Target, a 4a-hydroxytetrahydrobiopterin dehydratase from Flavobacteriales: MNTHGLNKSLKNLKYNWKIIDNKIQIKVEFKDFVTAFEFMQEISKECIRINHHPNWTNSYNKLKISLFTHDLQKITDLDFKLAKIIDHKLSEYKI

Starting binder, a nanobody: QVQLVESGGGSVQAGGSLRLSCAASGYLGEFGAVAWFRQAPGKGDERVAVIYNNVEDTNYADSVKGRFTISQDNAKNTVYLQMNSLKPEDTALYYCASQDTDPEYVRFTNWGQGTQVTVSS

Structure prediction before any mutation:
């Protein structure tokens, strides 16, 4: 996916996802650890359903999520599908 | 330094309407989202309505769906909350908040002081 296609796909997302190291990334601050962990549990169910998983790091109430398709060594539509799922869930968590 | 100032609060009888305004000191297009929150006595904060600037989409708390409408006027750098069919349980301090478009971490970073809404039966 070229830079034009990536920028168009990014504009279809609710939150400010960035391209970092050829991955799409978001960093989120929740109110506390319990909320961040519950969010991760809910997203994990969707990851299993679509068979696509993030690289993510949680420190207390902060969560960094990076999406990339390793088999194809690039950002794909599947990464954006997961990003839309994450956007929807973030809105439900009042982020 | 961005500032948000609410106005339009007051007292109204149940069934009445009020329109709240949230004036921003900067351009509204520089926010990723703008939302209205409320805090009733002895309760935690509730996000009642939000606008996401990227997708021009809105979301509402179940408690206010069909009664409240959030809108944005970029020319006036103002976000509105139209509140119809008000109920005593809508009594709260209402305040607006915004998310920056390019934050290090996504969260509501700018908060107004609030405007009181009191709904009498």
């Amino acid at each position: 996916m070229n830079t034009h296609g990536l920028n168009k796909s990014l504009k279809n997302l609710k939150y400010n996802w960035k391209i970092i190291d050829n991955k799409i990334q978001i960093k989120v601050e929740f109110k506390d650890f319990v909320t961040a962990f519950e969010f991760m549990q809910e997203i994990s169910k969707e990851c299993i359903r679509i068979n696509h998983h993030p690289n993510w790091t949680n420190s207390y109430n902060k969560l960094k999520i990076s999406l990339f398709t390793h088999d194809l060594q690039k950002i794909t539509d599947l990464d954006f599908k997961l990003a839309k799922i994450i956007d929807h869930k973030l809105s439900e968590y009042k982020i | 330094q961005v500032q948000l100032v609410e106005s339009g609060g007051g007292s109204v009888q149940a069934g009445g309407s009020l329109r709240l305004s949230c004036a921003a000191s900067g351009y509204l297009g520089e926010f990723g989202a703008v939302a209205w929150f409320r805090q009733a006595p002895g309760k935690g904060d509730e996000r009642v309505a939000v606008i996401y600037n990227n997708v021009e989409d809105t979301n509402y708390a179940d408690s206010v769906k069909g009664r409240f409408t959030i809108s944005q006027d970029n020319a006036k750098n103002t976000v509105y909350l139209q509140m119809n069919s008000l109920k005593p349980e809508d009594t709260a301090l209402y305040y607006c908040a915004s998310q920056d478009t390019d934050p290090e971490y996504v969260r509501f970073t700018n908060w107004g002081q609030g405007t009181q809404v009191t709904v009498s039966s």

The target site comprises a stretch from Leu10 to Lys18, a strand from Ile26 to Glu29 with Lys62 nearby, and the chain's end around Ser91, Lys94 and Ile95. The nanobody meets it with its CDR2 and CDR3 loops and framework Arg47. Numbering runs sequentially along each chain, not by an antibody scheme.

All structures and binding effects here are computed, not measured. Each mutant is made from, and compared with, the baseline, the best design so far. Mutations are always in the binder.

## Mutant 1: positions 106 and 108

What happens with proline in place of Val106 and leucine in place of Phe108?

Result: The mutant is predicted to bind much more weakly, and has no reliable pose. Val106 rests against target Tyr15 and Ile26 and makes backbone hydrogen bonds with Lys27 and Glu29, while Phe108 covers target Ile95. Proline lacks a backbone NH and may disrupt that pairing, though either mutation could contribute.

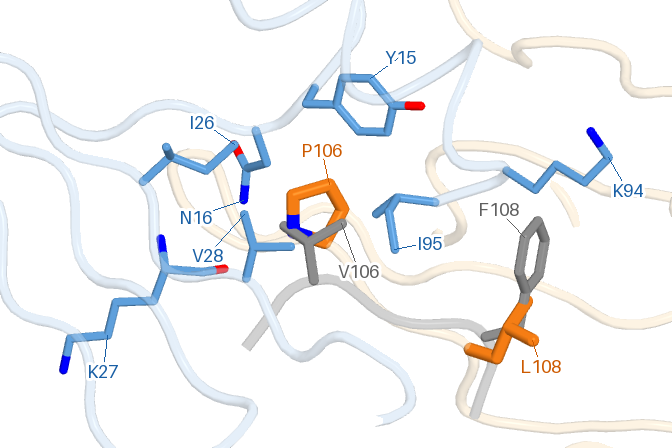
Pro106 and Leu108, laid onto the baseline pose near target Tyr15, Ile26 and Ile95, with old side chains gray, new ones orange and target residues blue. In every panel, a dashed line is a polar contact in that particular model; the text goes by what most predictions agree on, which may be fewer bonds.

## Mutant 2: positions 101, 103 and 104

How does the binder fare with serine in place of Thr101, leucine in place of Pro103 and serine in place of Glu104?

Result: It is predicted to bind more weakly, with an uncertain pose. Thr101 bonds to target Asn16 through its backbone, and the other two only graze the target. These contacts explain little; the loop's shape may change.

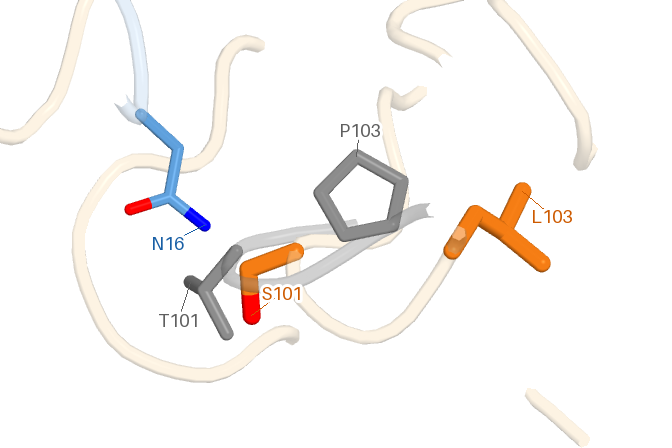
Ser101 and Leu103 with target Asn16.

## Mutant 3: position 108

What does leucine in place of Phe108 do alone?

Result: Predicted binding is weaker, and no dependable pose emerges. Leucine is hydrophobic too, but probably cannot replace the broad ring against target Ile95.

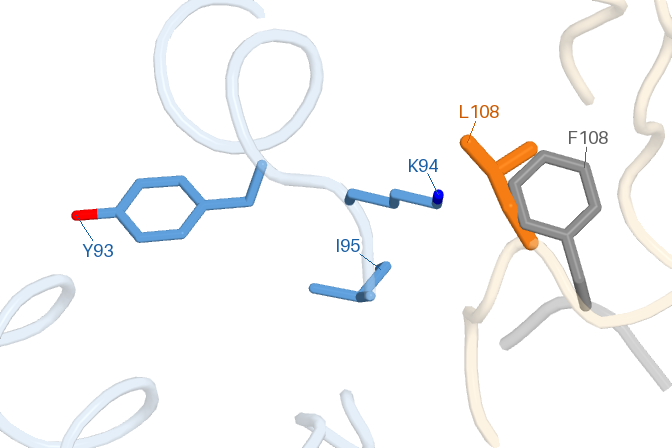
Leu108 with target Tyr93, Lys94 and Ile95.

## Mutant 4: positions 54, 106 and 107

What follows from lysine in place of Asn54, isoleucine in place of Val106 and glycine in place of Arg107?

Result: The mutant is predicted to bind more weakly and cannot be placed with confidence. Asn54 hydrogen-bonds to the backbone of target Leu13, and Arg107 forms a salt bridge with target Glu29. Glycine cannot keep that bridge and may loosen the loop beside position 106, but no mutation is isolated.

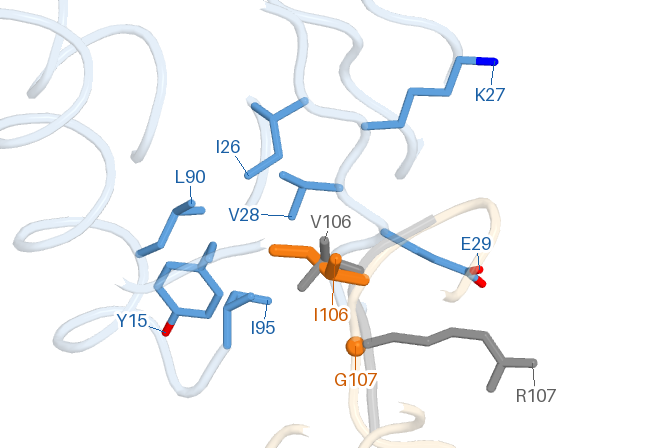
Ile106 and Gly107 with target Tyr15, Ile26 and Glu29.

## Mutant 5: positions 52, 57 and 108

What about aspartate in place of Tyr52, lysine in place of Asp57 and tyrosine in place of Phe108?

Result: Much weaker binding is predicted, without a trustworthy pose. Tyr52 lies against target Lys14, Tyr15 and Ser91, and Asp57 pairs with that same lysine. Losing the ring and reversing the charge are both plausible causes, and the hydroxyl added at 108 cannot be judged separately.

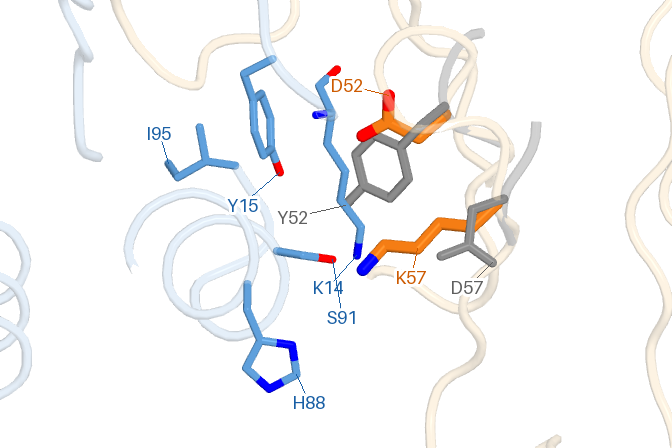
Asp52 and Lys57, laid onto the baseline pose near target Lys14, Tyr15 and Ser91.

## Mutant 6: position 33

What does glutamine in place of Ala33, in CDR1, do?

Result: This mutant is predicted to bind more tightly and becomes the baseline. Alanine makes no lasting contact, whereas the longer glutamine hydrogen-bonds to the backbone of target Ile95. That appears to outweigh the loss of hydrogen bonds from binder Arg47 to the same backbone and from binder Tyr52 to target Tyr15.

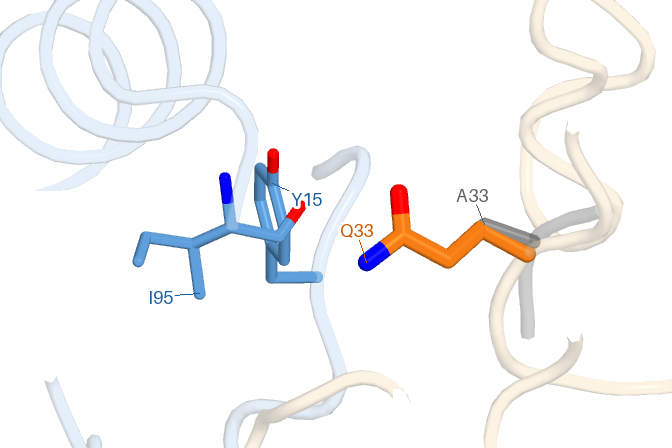
Gln33 with target Tyr15 and Ile95.

## Mutant 7: position 107

Does lysine in place of Arg107 matter?

Result: Predicted binding is about the same, so arginine stays. Both long, positive side chains lie along target Glu29 and form a salt bridge with it. Added contacts from binder Gln33 to target Tyr15 and binder Arg47 to target Ser91 bring no evident gain.

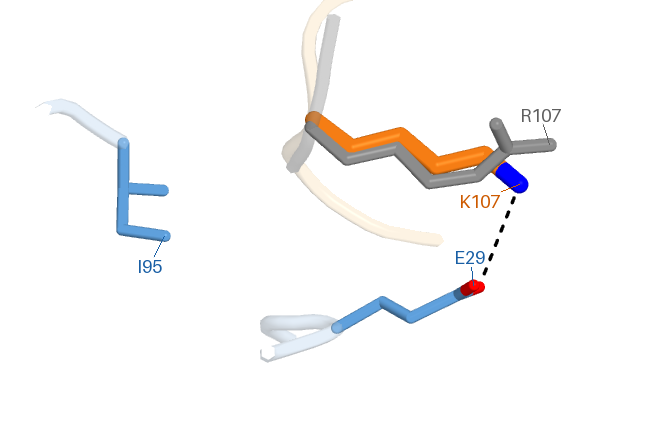
Lys107 with target Glu29 and Ile95.

## Mutant 8: positions 55, 103 and 108

What comes of isoleucine in place of Val55, serine in place of Pro103 and tryptophan in place of Phe108?

Result: The binder is predicted to bind more tightly, and all three mutations enter the baseline. Tryptophan still covers target Ile95 and adds a hydrogen bond to the backbone of Lys94, which phenylalanine's ring cannot donate. Ile55 meets target Asn12, Leu13 and Lys14 as valine does, and Ser103 stays peripheral.

The gain comes despite lost salt bridges from binder Asp102 and Arg107 to target Lys18 and Glu29, respectively. Tryptophan is a plausible source, but is not tested alone.

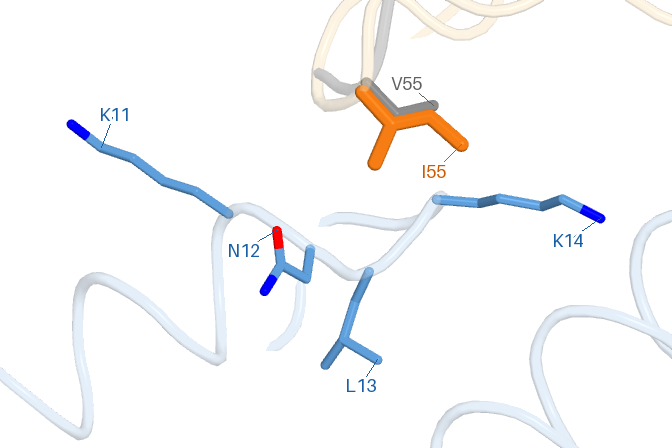
Ile55 with target Asn12, Leu13 and Lys14.

## Mutant 9: positions 101 and 108

What is the effect of asparagine in place of Thr101 and glutamate in place of Trp108?

Result: The mutant is predicted to bind far more weakly, with no settled pose. Glutamate puts a charge where a ring covered hydrophobic target Ile95, and cannot donate to the Lys94 backbone. The change at 101, whose backbone bonds to target Asn16, may also contribute.

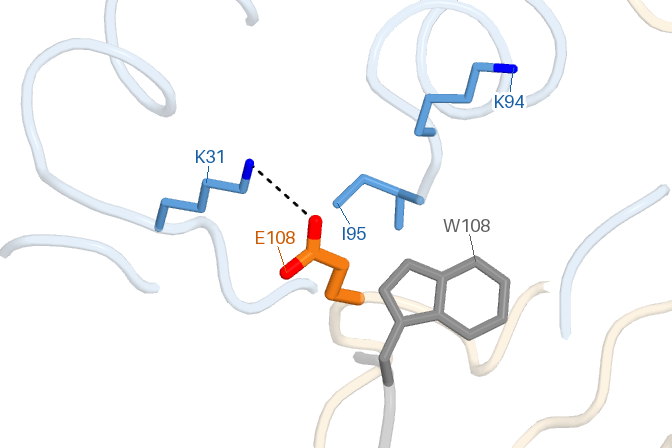
Glu108 with target Lys31, Lys94 and Ile95.

## Mutant 10: positions 54 and 106

How do threonine in place of Asn54 and alanine in place of Val106 perform?

Result: Weaker binding is predicted. Asn54 now bonds to the backbones of target Leu10 and Leu13, but threonine reaches only Leu13. Alanine preserves the backbone pairing while losing side-chain contact with target Tyr15 and Ile26. Either loss could matter, and the restored bridge from binder Arg107 to target Glu29 does not compensate.

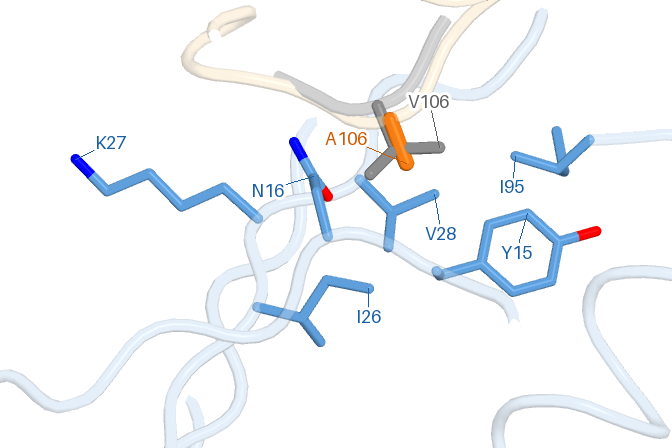
Ala106 with target Tyr15, Ile26 and Lys27.

## Mutant 11: position 105

What happens with serine in place of Tyr105?

Result: The binder is predicted to bind much more weakly. Tyrosine spreads across target Lys27, Val28, Glu29 and Lys62, while serine loses Val28 and Lys62. This single mutation suggests that a broad side chain is needed here, probably to cover the nonpolar stems of the charged residues.

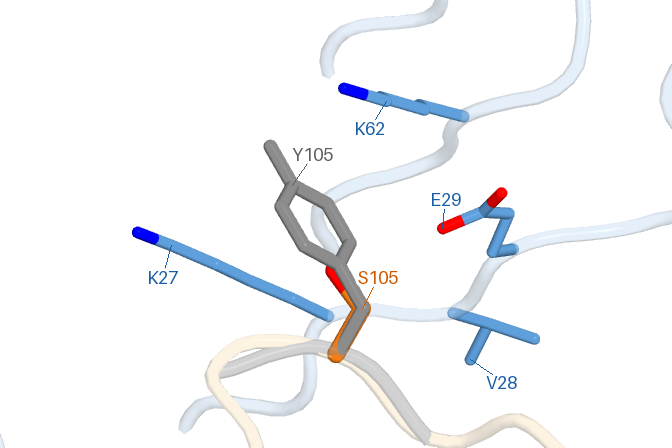
Ser105 with target Lys27, Val28, Glu29 and Lys62.

## Mutant 12: positions 106 and 107

What about alanine in place of Val106 with histidine in place of Arg107?

Result: Predicted binding is far weaker, and the pose becomes uncertain. Alanine again removes bulk facing target Tyr15 and Ile26. Histidine, shorter than arginine and mostly neutral, may suit target Glu29 poorly. Since mutant 10 retains its pose with Ala106, histidine probably adds to the loss.

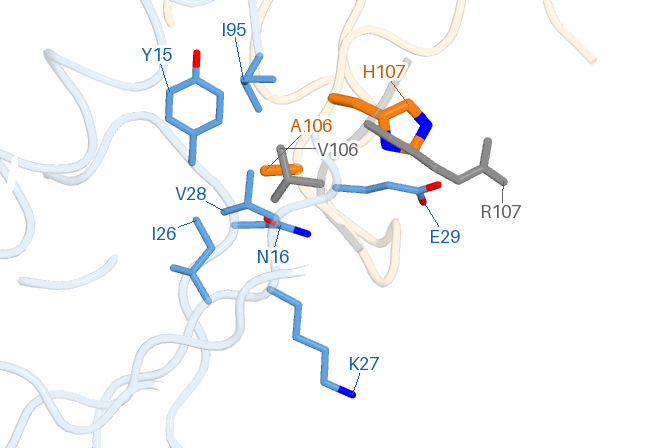
Ala106 and His107 with target Tyr15, Ile26 and Glu29.

## Mutant 13: positions 52 and 105

How does phenylalanine in place of Tyr52 combine with serine in place of Tyr105?

Result: The pair is predicted to bind much more weakly. Phe52 stays against target Lys14 and Tyr15 but loses the hydrogen bond to Ser91, and Ser105 again misses target Val28 and Lys62. Serine alone causes a large predicted loss, so this says little about phenylalanine.

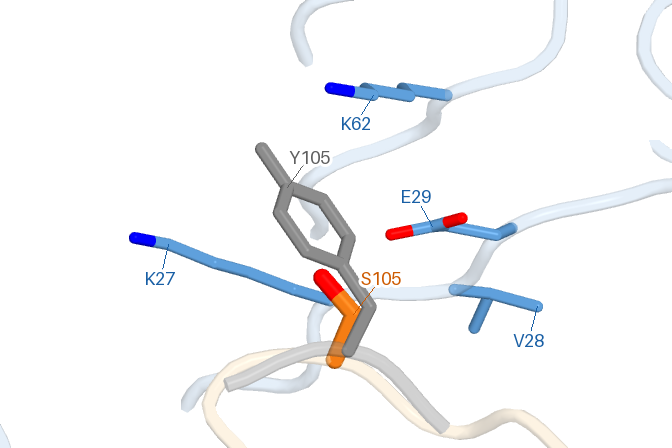
Ser105 with target Lys27, Val28, Glu29 and Lys62.

## Mutant 14: positions 52 and 105

What follows from leucine in place of Tyr52 and glutamine in place of Tyr105?

Result: Much weaker binding is predicted, with no reliable pose. The mutations remove the rings against target Lys14 and Tyr15 and across the Lys27 to Glu29 strand. Flexible side chains may cover these surfaces less well, though their shares cannot be separated.

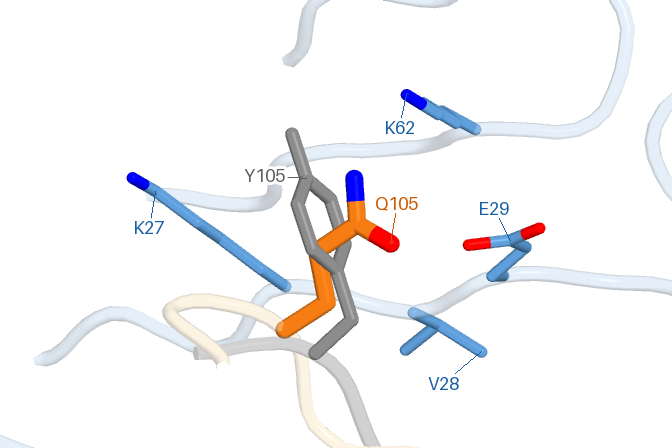
Gln105 with target Lys27, Val28, Glu29 and Lys62.

## Mutant 15: positions 33, 59 and 103

What do tyrosine in place of Gln33, tyrosine in place of Asn59 and aspartate in place of Ser103 do?

Result: The mutant is predicted to bind far more weakly. Tyr33 leans against target Lys14 and Tyr15 and bonds to the Lys14 backbone, abandoning glutamine's bond to Ile95. Binder Ile55 also loses target Leu13, while positions 59 and 103 remain marginal.

Bulk at 33 may disturb the fit, although it is not isolated. New bonds from binder Asn54 and Arg107 to target Lys14 and Glu29, respectively, do not rescue it.

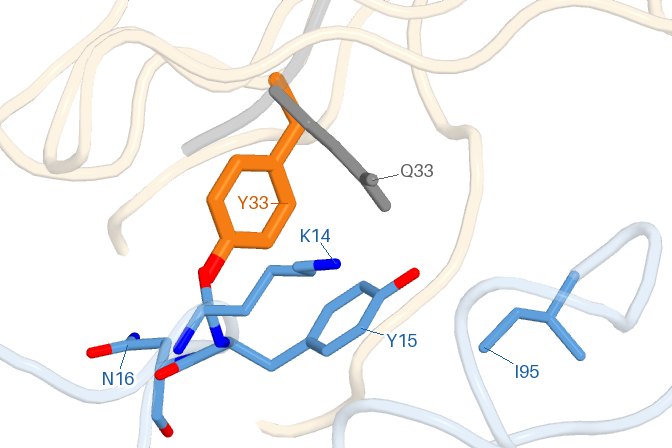
Tyr33 with target Lys14, Tyr15 and Ile95.

## Mutant 16: positions 52 and 55

What comes of phenylalanine in place of Tyr52 and valine in place of Ile55?

Result: The mutant is predicted to bind more tightly and becomes the baseline. Phe52 keeps the ring against target Lys14 and Tyr15 without the bond to Ser91, and Val55 keeps isoleucine's partners. Binder Arg47 no longer holds its charge close to target Lys94, which may ease repulsion. That also happens in mutants 13 and 15, so the contacts only partly explain the gain, and neither mutation can take sole credit.

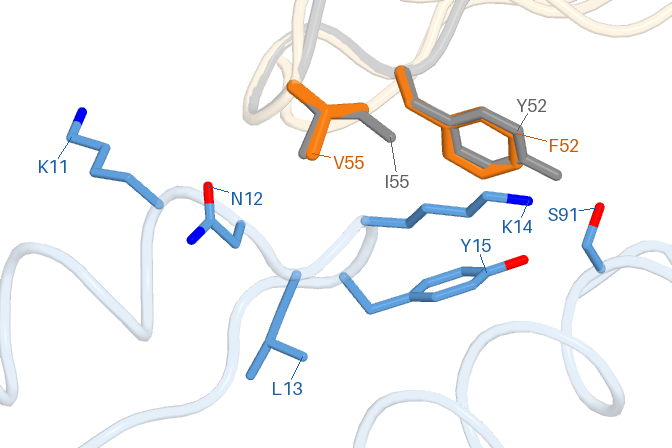
Phe52 and Val55 with target Asn12, Leu13, Lys14, Tyr15 and Ser91.

## What the target favors

The best design overall is mutant 16: QVQLVESGGGSVQAGGSLRLSCAASGYLGEFGQVAWFRQAPGKGDERVAVIFNNVEDTNYADSVKGRFTISQDNAKNTVYLQMNSLKPEDTALYYCASQDTDSEYVRWTNWGQGTQVTVSS

It differs from the start at Gln33, Phe52, Ser103 and Trp108, has a confidently modelled interface, and is predicted to bind much more tightly.

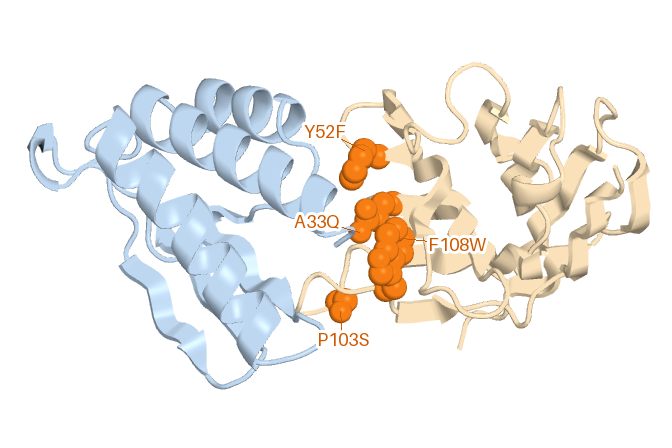
The final complex, with the target pale blue, the binder pale orange and side chains that differ from the start as orange spheres.

The predictions favor a CDR3 paired with the target's strand: a broad tyrosine at 105, valine at 106 against target Tyr15, Ile26 and Val28, and arginine or lysine at 107 beside target Glu29. At the target's chain end, they favor a large aromatic at 108 and glutamine at 33 to bond with the backbone, alongside binder Arg47 at target Ser91.

In CDR2, they favor a ring at 52 that needs no hydroxyl, asparagine at 54 to reach the target backbone, and a branched hydrophobic residue at 55. They disfavor a small residue at 105 and leucine at 108. On evidence from combined mutations only, they also disfavor proline or alanine at 106, glutamate at 108, tyrosine at 33 and loss of the ring at 52.